The starting design was a 112-residue nanobody, modelled with all three CDRs and a bit of framework against a family I36 peptidase inhibitor from Bifidobacterium leontopitheci.

Target: MNVKRIKTLTTTLLAVVCISSFTVPSAMATAPPGVSPASVTIAPTRGCTDDNAGCWYGHTAQGDMQFSAGDIYSGTWAARGWYTSGNRWGRVGYVFNGRSYERGPVGAYDVIKPPEGTVTGKMVERR

Starting nanobody: EVQLVESGGGLVQAGGSLRLSCVASGIISSNALLAWYRQPPGNERDWVATIYGSSTYYADSVKGRFTVSRDNAKNTLYLQMNSLEPEDTATYYCWDYNRRIWGQGTLVTVSS

Backbone model:
């Protein structure tokens, strides 16, 4: 009784707080300029030229984003379509119509296709 | 400059089979994201199938009837089409997501 009830109540309260957190930090996923964060913030590069990297396809080749490191990327990336995982396990996070989604994980050389179509990318995890 | 050339289209009776080919004029990475699309007469291009590495993905309307595959040594993408229906009548295009290039298309006509 106590463990189940305590977990349920705690989860409910944390879920409400987490919902508020989801709406607040979406634009603040990256460290401000001039701040030295405790963990390194990495960024994708434009254009997919490395078959072993992750690639999140955009509307044009110049809009494609390449994720080379085995790490967690955070950002806001407009117009994301299909994601190819390259040589690493992959998971993606995005927003569509104001709602957050996570898709995957998938293994190496696999695809994550957002069922919503074109989305705003927020996170790529590669391992 | 890579070009894509589709072939294998033609007239076939409903219930029949065709195999389409898309040959690249240059080397396409074995891990390129490649797809088949089709354009029915008077309509927009519709996605049919995608291949990436050994993974394949299909539109609901073709699942179980169509198979996408590739031969990396020949720089060729294939679409095996079985149990063809009149609704499969379209010009079929191959698409390279990495290079953003289309082939010229090959017409498939399925008669009842």

Numbering runs sequentially along each chain, with no antibody scheme. CDR1 reached the target's Asp51, Tyr57, Thr84 and Tyr109. CDR2 lay across the target's strand residues Trp82 and Thr84 and its loop from Tyr109 to Val111, with framework Trp47 also against Trp82. CDR3 met target Tyr57, Gly58, Thr60, Ala61 and Asp64. Every structure here, and every call on whether binding rose, fell or held, was computed rather than measured.

The first swap was Y57M in CDR2. The nanobody's own Tyr57 had rested on target Trp82 and Val111, hydrogen bonding to Asp110 and the Val111 backbone. Edited this way, the nanobody was predicted to bind more strongly, and the variant became the running best. Methionine gave up the hydrogen bonds but kept the packing and reached target Lys113, while binder Ser55 settled against Asp110. A flexible, greasy chain probably fitted this surface better than a rigid ring.

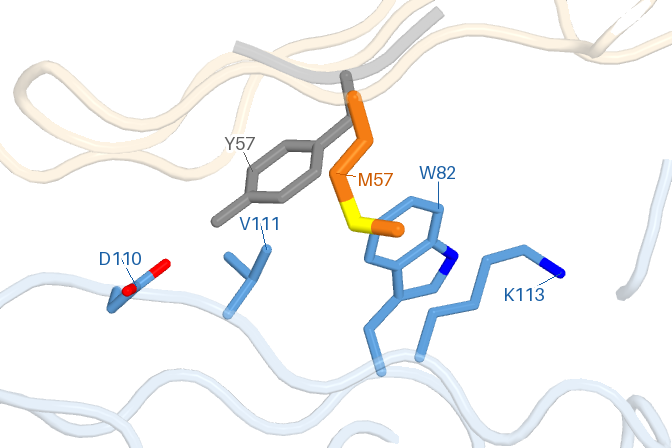
Y57M beside target Trp82, Asp110, Val111 and Lys113, with the old side chain gray, the new one orange and target residues blue. Throughout, dashed lines are the polar contacts of just the one model drawn; some don't hold up in repeat predictions, and the text doesn't count them.

Next came Y52D. Binder Tyr52, in CDR2, had nestled against target Thr84, Tyr109, Asp110 and Val111 and hydrogen bonded to the Gly86 backbone. With Y52D applied, predicted binding was sharply reduced. The variant could not be placed reliably, so any explanation is a guess, but it traded a broad ring for a short acid near target Asp110.

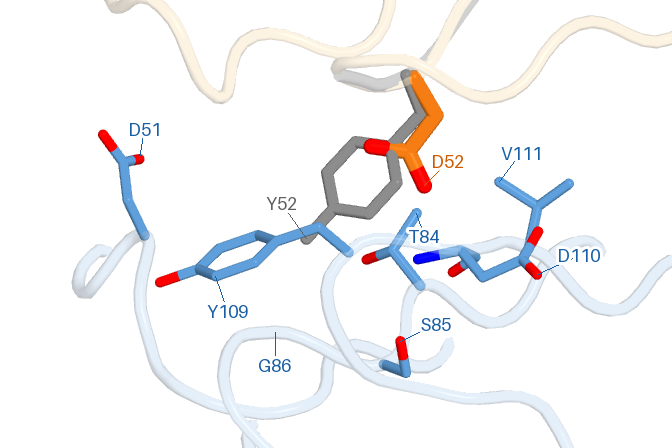
Y52D laid onto the earlier pose, near target Thr84, Gly86, Tyr109 and Asp110.

Y52F removed only the hydroxyl from that tyrosine, its link to target Gly86. Honestly, this one looked like a step backward in the prediction. Phenylalanine kept the ring's packing partners, but the Gly86 bond disappeared and binder Ser55 stopped packing on Asp110. The hydroxyl seemed to help anchor the loop.

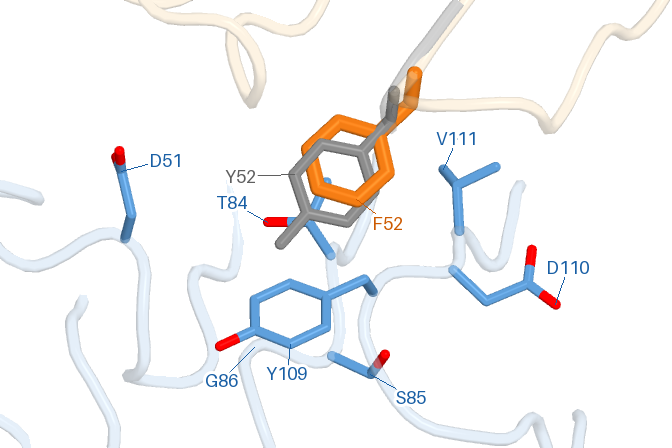
Y52F among target Thr84, Gly86, Tyr109, Asp110 and Val111.

Y97F made the same change in CDR3. In the running best, binder Tyr97 leaned on target Tyr57 and Trp82 and hydrogen bonded to the latter. The edited nanobody was expected to bind about as strongly, and the swap was not kept. Phenylalanine still touched both aromatics, so the lost hydrogen bond was apparently worth little.

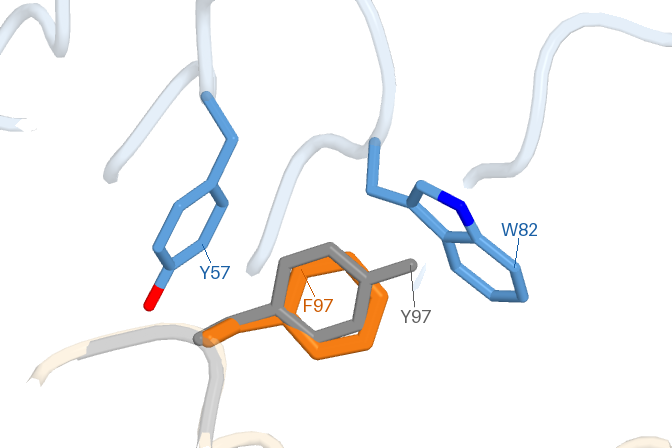
Y97F with target Tyr57 and Trp82.

Y52H put an imidazole in place of the binder ring that spanned target Thr84 and Tyr109 through Val111. With histidine there, modelled binding was greatly reduced. No trustworthy pose emerged. The smaller, more polar ring plausibly could neither cover that surface nor reach Gly86.

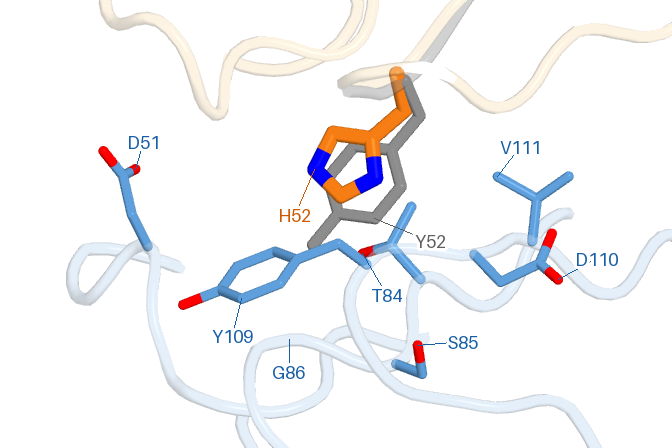
Y52H overlaid on the earlier pose, with target Thr84, Gly86, Tyr109 and Val111.

N98V replaced a CDR3 asparagine that had hydrogen bonded to target Tyr57. Frankly, the computed result looked like a big step backward. The binding mode became uncertain. Valine's side chain cannot hydrogen bond, and its branching may also have disturbed the loop, but this swap could not separate the two effects.

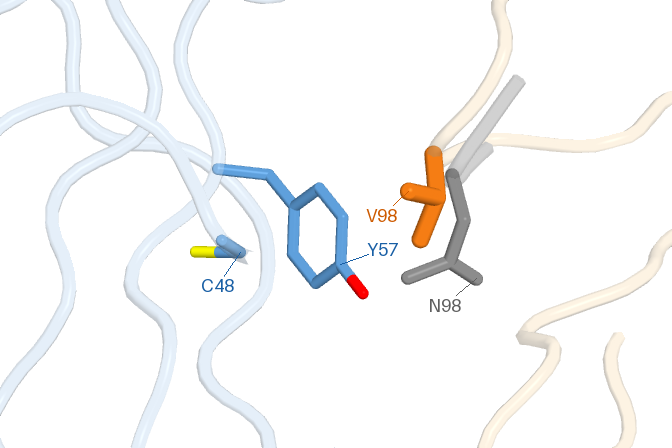
N98V set onto the earlier pose, next to target Cys48 and Tyr57.

Y52I tried an aliphatic chain where binder Tyr52 had packed around target Tyr109 and bonded to Gly86. So edited, the nanobody was predicted to bind far less strongly. Isoleucine still touched Thr84, Tyr109 and Asp110 but missed Val111 and Gly86, and binder Met57 came off Trp82. Hydrophobicity alone seemed a poor substitute for tyrosine's shape and reach.

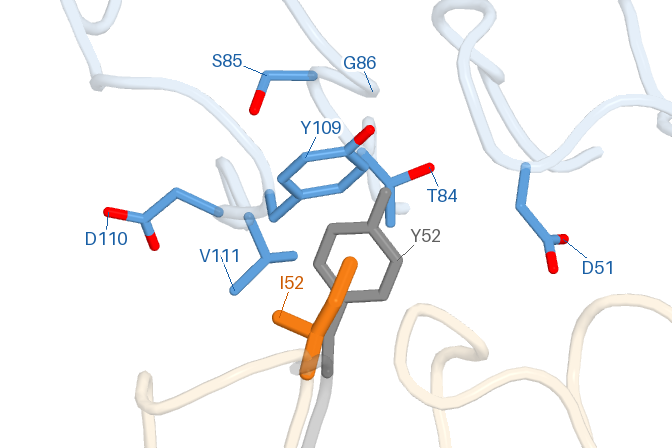
Y52I near target Thr84, Gly86, Tyr109, Asp110 and Val111.

S55I changed the CDR2 serine that sat against target Asp110 and hydrogen bonded to it. With this swap applied, binding was presumably reduced, going by the model. Isoleucine kept the contact without the bond, which likely left the carboxylate facing a greasy neighbor with nothing to donate.

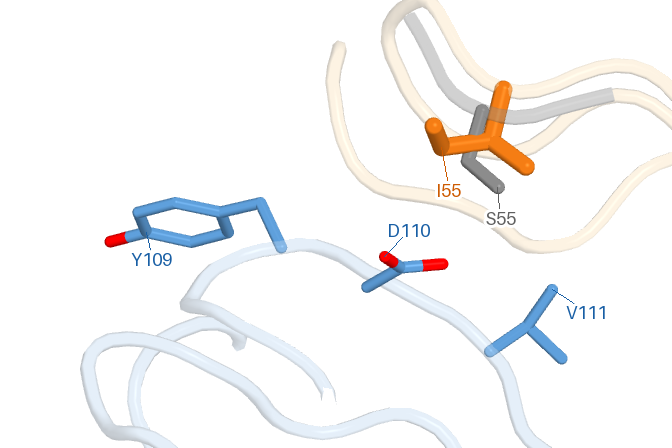
S55I by target Tyr109, Asp110 and Val111.

S55Y moved that Asp110-binding hydroxyl onto a much larger side chain. The prediction made it look like a step backward. Tyrosine lay on target Val111 instead, and contacts shuffled elsewhere. Binder Ser29 and Asn98 gained contacts with target Asp51, and Arg100 with the His59 backbone, while binder Asn31, Trp47 and Met57 lost their packing on Asp51, Trp82 and Val111, respectively. The ring was probably too large to take over serine's job.

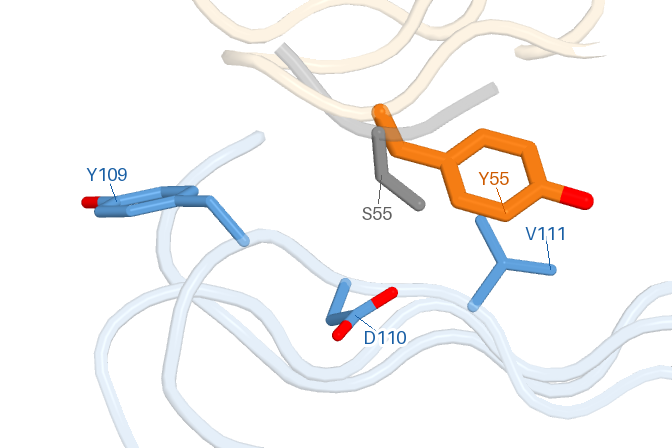
S55Y alongside target Tyr109, Asp110 and Val111.

S55D put an acid in place of the same serine, the partner of target Asp110. With this edit, the nanobody was expected to bind much less strongly. There was no dependable pose to inspect, though repulsion between neighboring carboxylates would be a natural explanation.

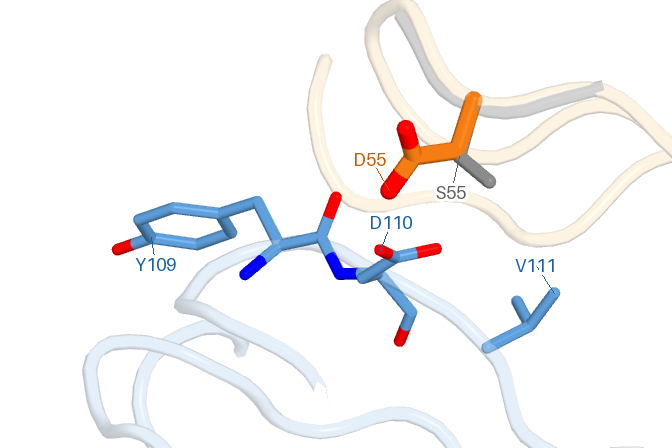
S55D superimposed on the earlier pose, with target Tyr109, Asp110 and Val111.

In CDR3, R100K replaced an arginine that had formed a salt bridge with target Asp64, packed on Thr60 and Ala61, and hydrogen bonded to the Gly58 and Thr60 backbones. With R100K applied, predicted binding was enhanced, and the variant became the running best, carrying Met57 along. Lysine kept everything except the Thr60 backbone bond. The contacts did not explain the gain, though a slimmer cation may have fitted more easily.

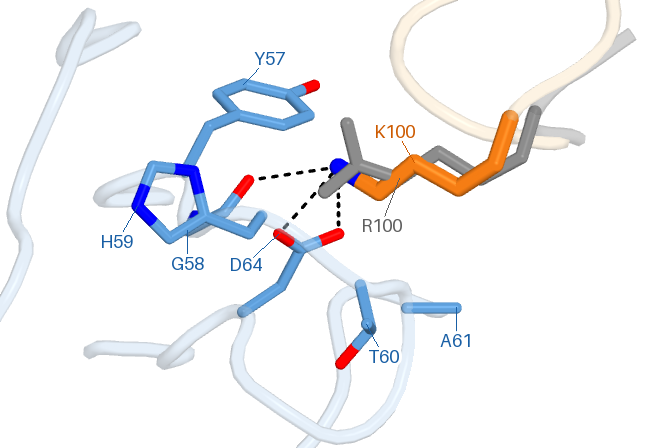
R100K with target Gly58, Thr60, Ala61 and Asp64.

L33V shortened a CDR1 leucine that, in the running best, touched target Tyr57, Trp82 and Thr84. Honestly, it looked like a major setback in the model. Of those partners, valine reached only Tyr57. Leucine's extra length was probably needed to fill the space over the target's strands.

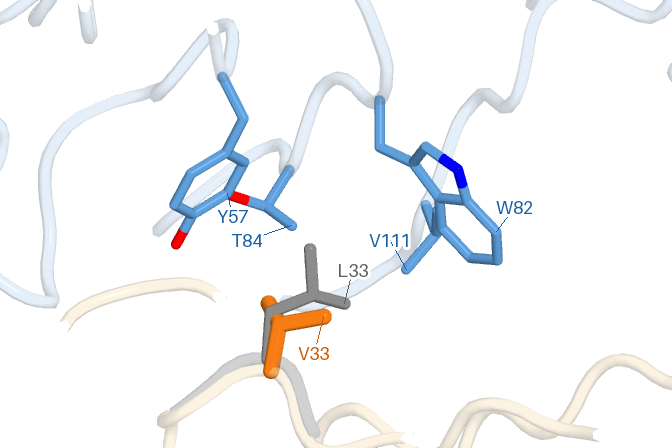
L33V facing target Tyr57, Trp82 and Thr84.

Y97G removed the binder side chain that had contacted target Tyr57 and Trp82. Without it, the nanobody was predicted to bind less strongly. Glycine only grazed Tyr57, while binder Leu33 lost Thr84 and Met57 lost Trp82. An empty spot or a floppier CDR3 may have loosened the surrounding packing.

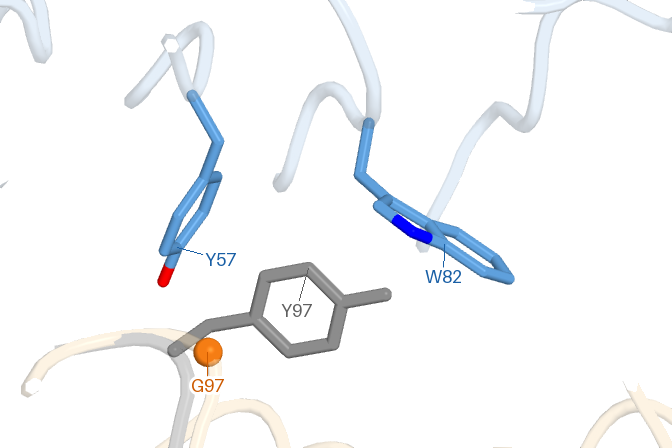
Y97G next to target Tyr57 and Trp82.

N31H changed the CDR1 asparagine lying against target Asp51 and Tyr109. With histidine in place, computed binding was enhanced, and this swap joined Met57 and Lys100 in the running best. The partners were unchanged, so the cause was not obvious. An imidazole could plausibly offer more surface to Tyr109 while remaining polar enough for Asp51.

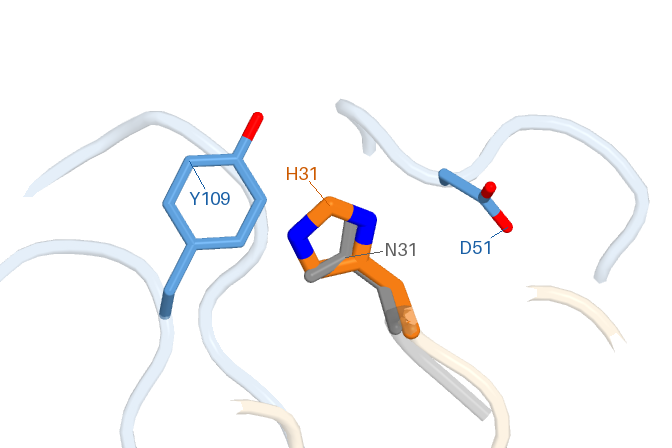
N31H with target Asp51 and Tyr109.

Y97S put a small polar residue where binder Tyr97 had packed on target Tyr57 and Trp82 and bonded to Trp82. In the prediction it looked like a wash, so tyrosine stayed. Serine touched only Tyr57. Taken with phenylalanine and glycine, this suggested that the ring was dispensable but having some side chain helped, perhaps by steadying the loop.

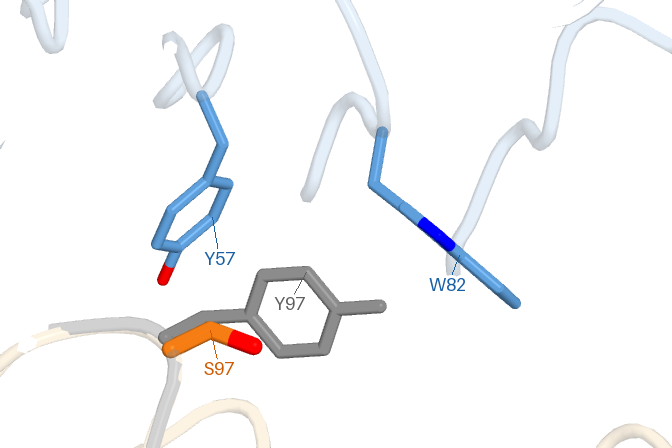
Y97S beside target Tyr57 and Trp82.

K100F replaced the binder lysine that now lay along target His59, Thr60 and Ala61, bonded to the Gly58 backbone and paired with Asp64. Edited this way, the nanobody was expected to bind far less strongly. Phenylalanine packed along the same stretch but made neither the salt bridge nor the hydrogen bond, and binder Tyr97 lost its hold on Trp82. Since arginine and lysine both fared much better, positive charge was the likely missing ingredient.

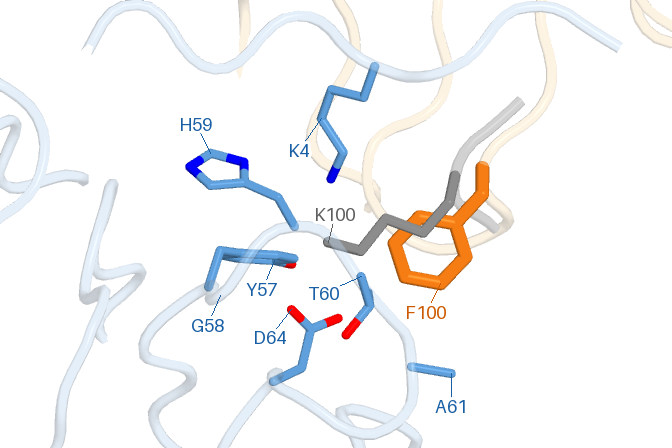
K100F near target Gly58, His59, Thr60, Ala61 and Asp64.

The best design overall combined Y57M, R100K and N31H. It was predicted to bind far better than the start, with a confidently modelled interface.

Final nanobody: EVQLVESGGGLVQAGGSLRLSCVASGIISSHALLAWYRQPPGNERDWVATIYGSSTMYADSVKGRFTVSRDNAKNTLYLQMNSLEPEDTATYYCWDYNRKIWGQGTLVTVSS

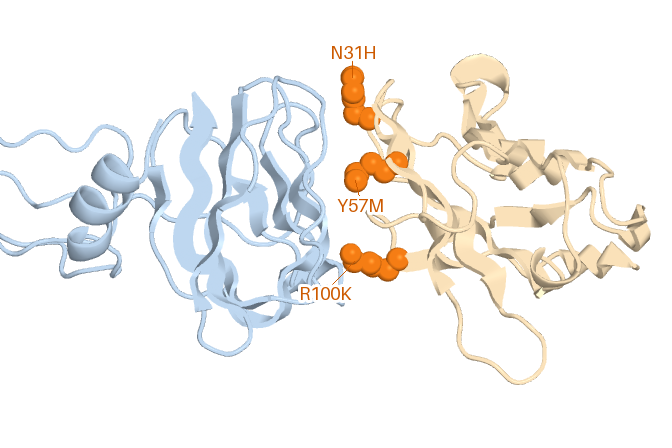
The whole final complex, target pale blue and binder pale orange, with the side chains changed from the start as orange spheres.

For this target, the predictions favored nonpolar packing over the strands, flanked by well-matched polar contacts. Binder position 52 wanted tyrosine, with its ring against target Thr84 and the Tyr109 loop and its hydroxyl on the Gly86 backbone. Position 33 preferred leucine's reach across target Tyr57, Trp82 and Thr84, and position 57 preferred methionine along Trp82, Val111 and Lys113.

Around that core, the models favored a small hydrogen bond donor at binder position 55 for target Asp110, asparagine at 98 for target Tyr57, histidine at 31 by Asp51 and Tyr109, and a cation at 100 for Asp64, with lysine ahead of arginine. Position 97 was forgiving of everything tried except glycine. They argued against acids near target Asp110, bulk at 55, shortening 33, replacing Tyr52, and trading the polar contacts at 98 or 100 for hydrophobic ones.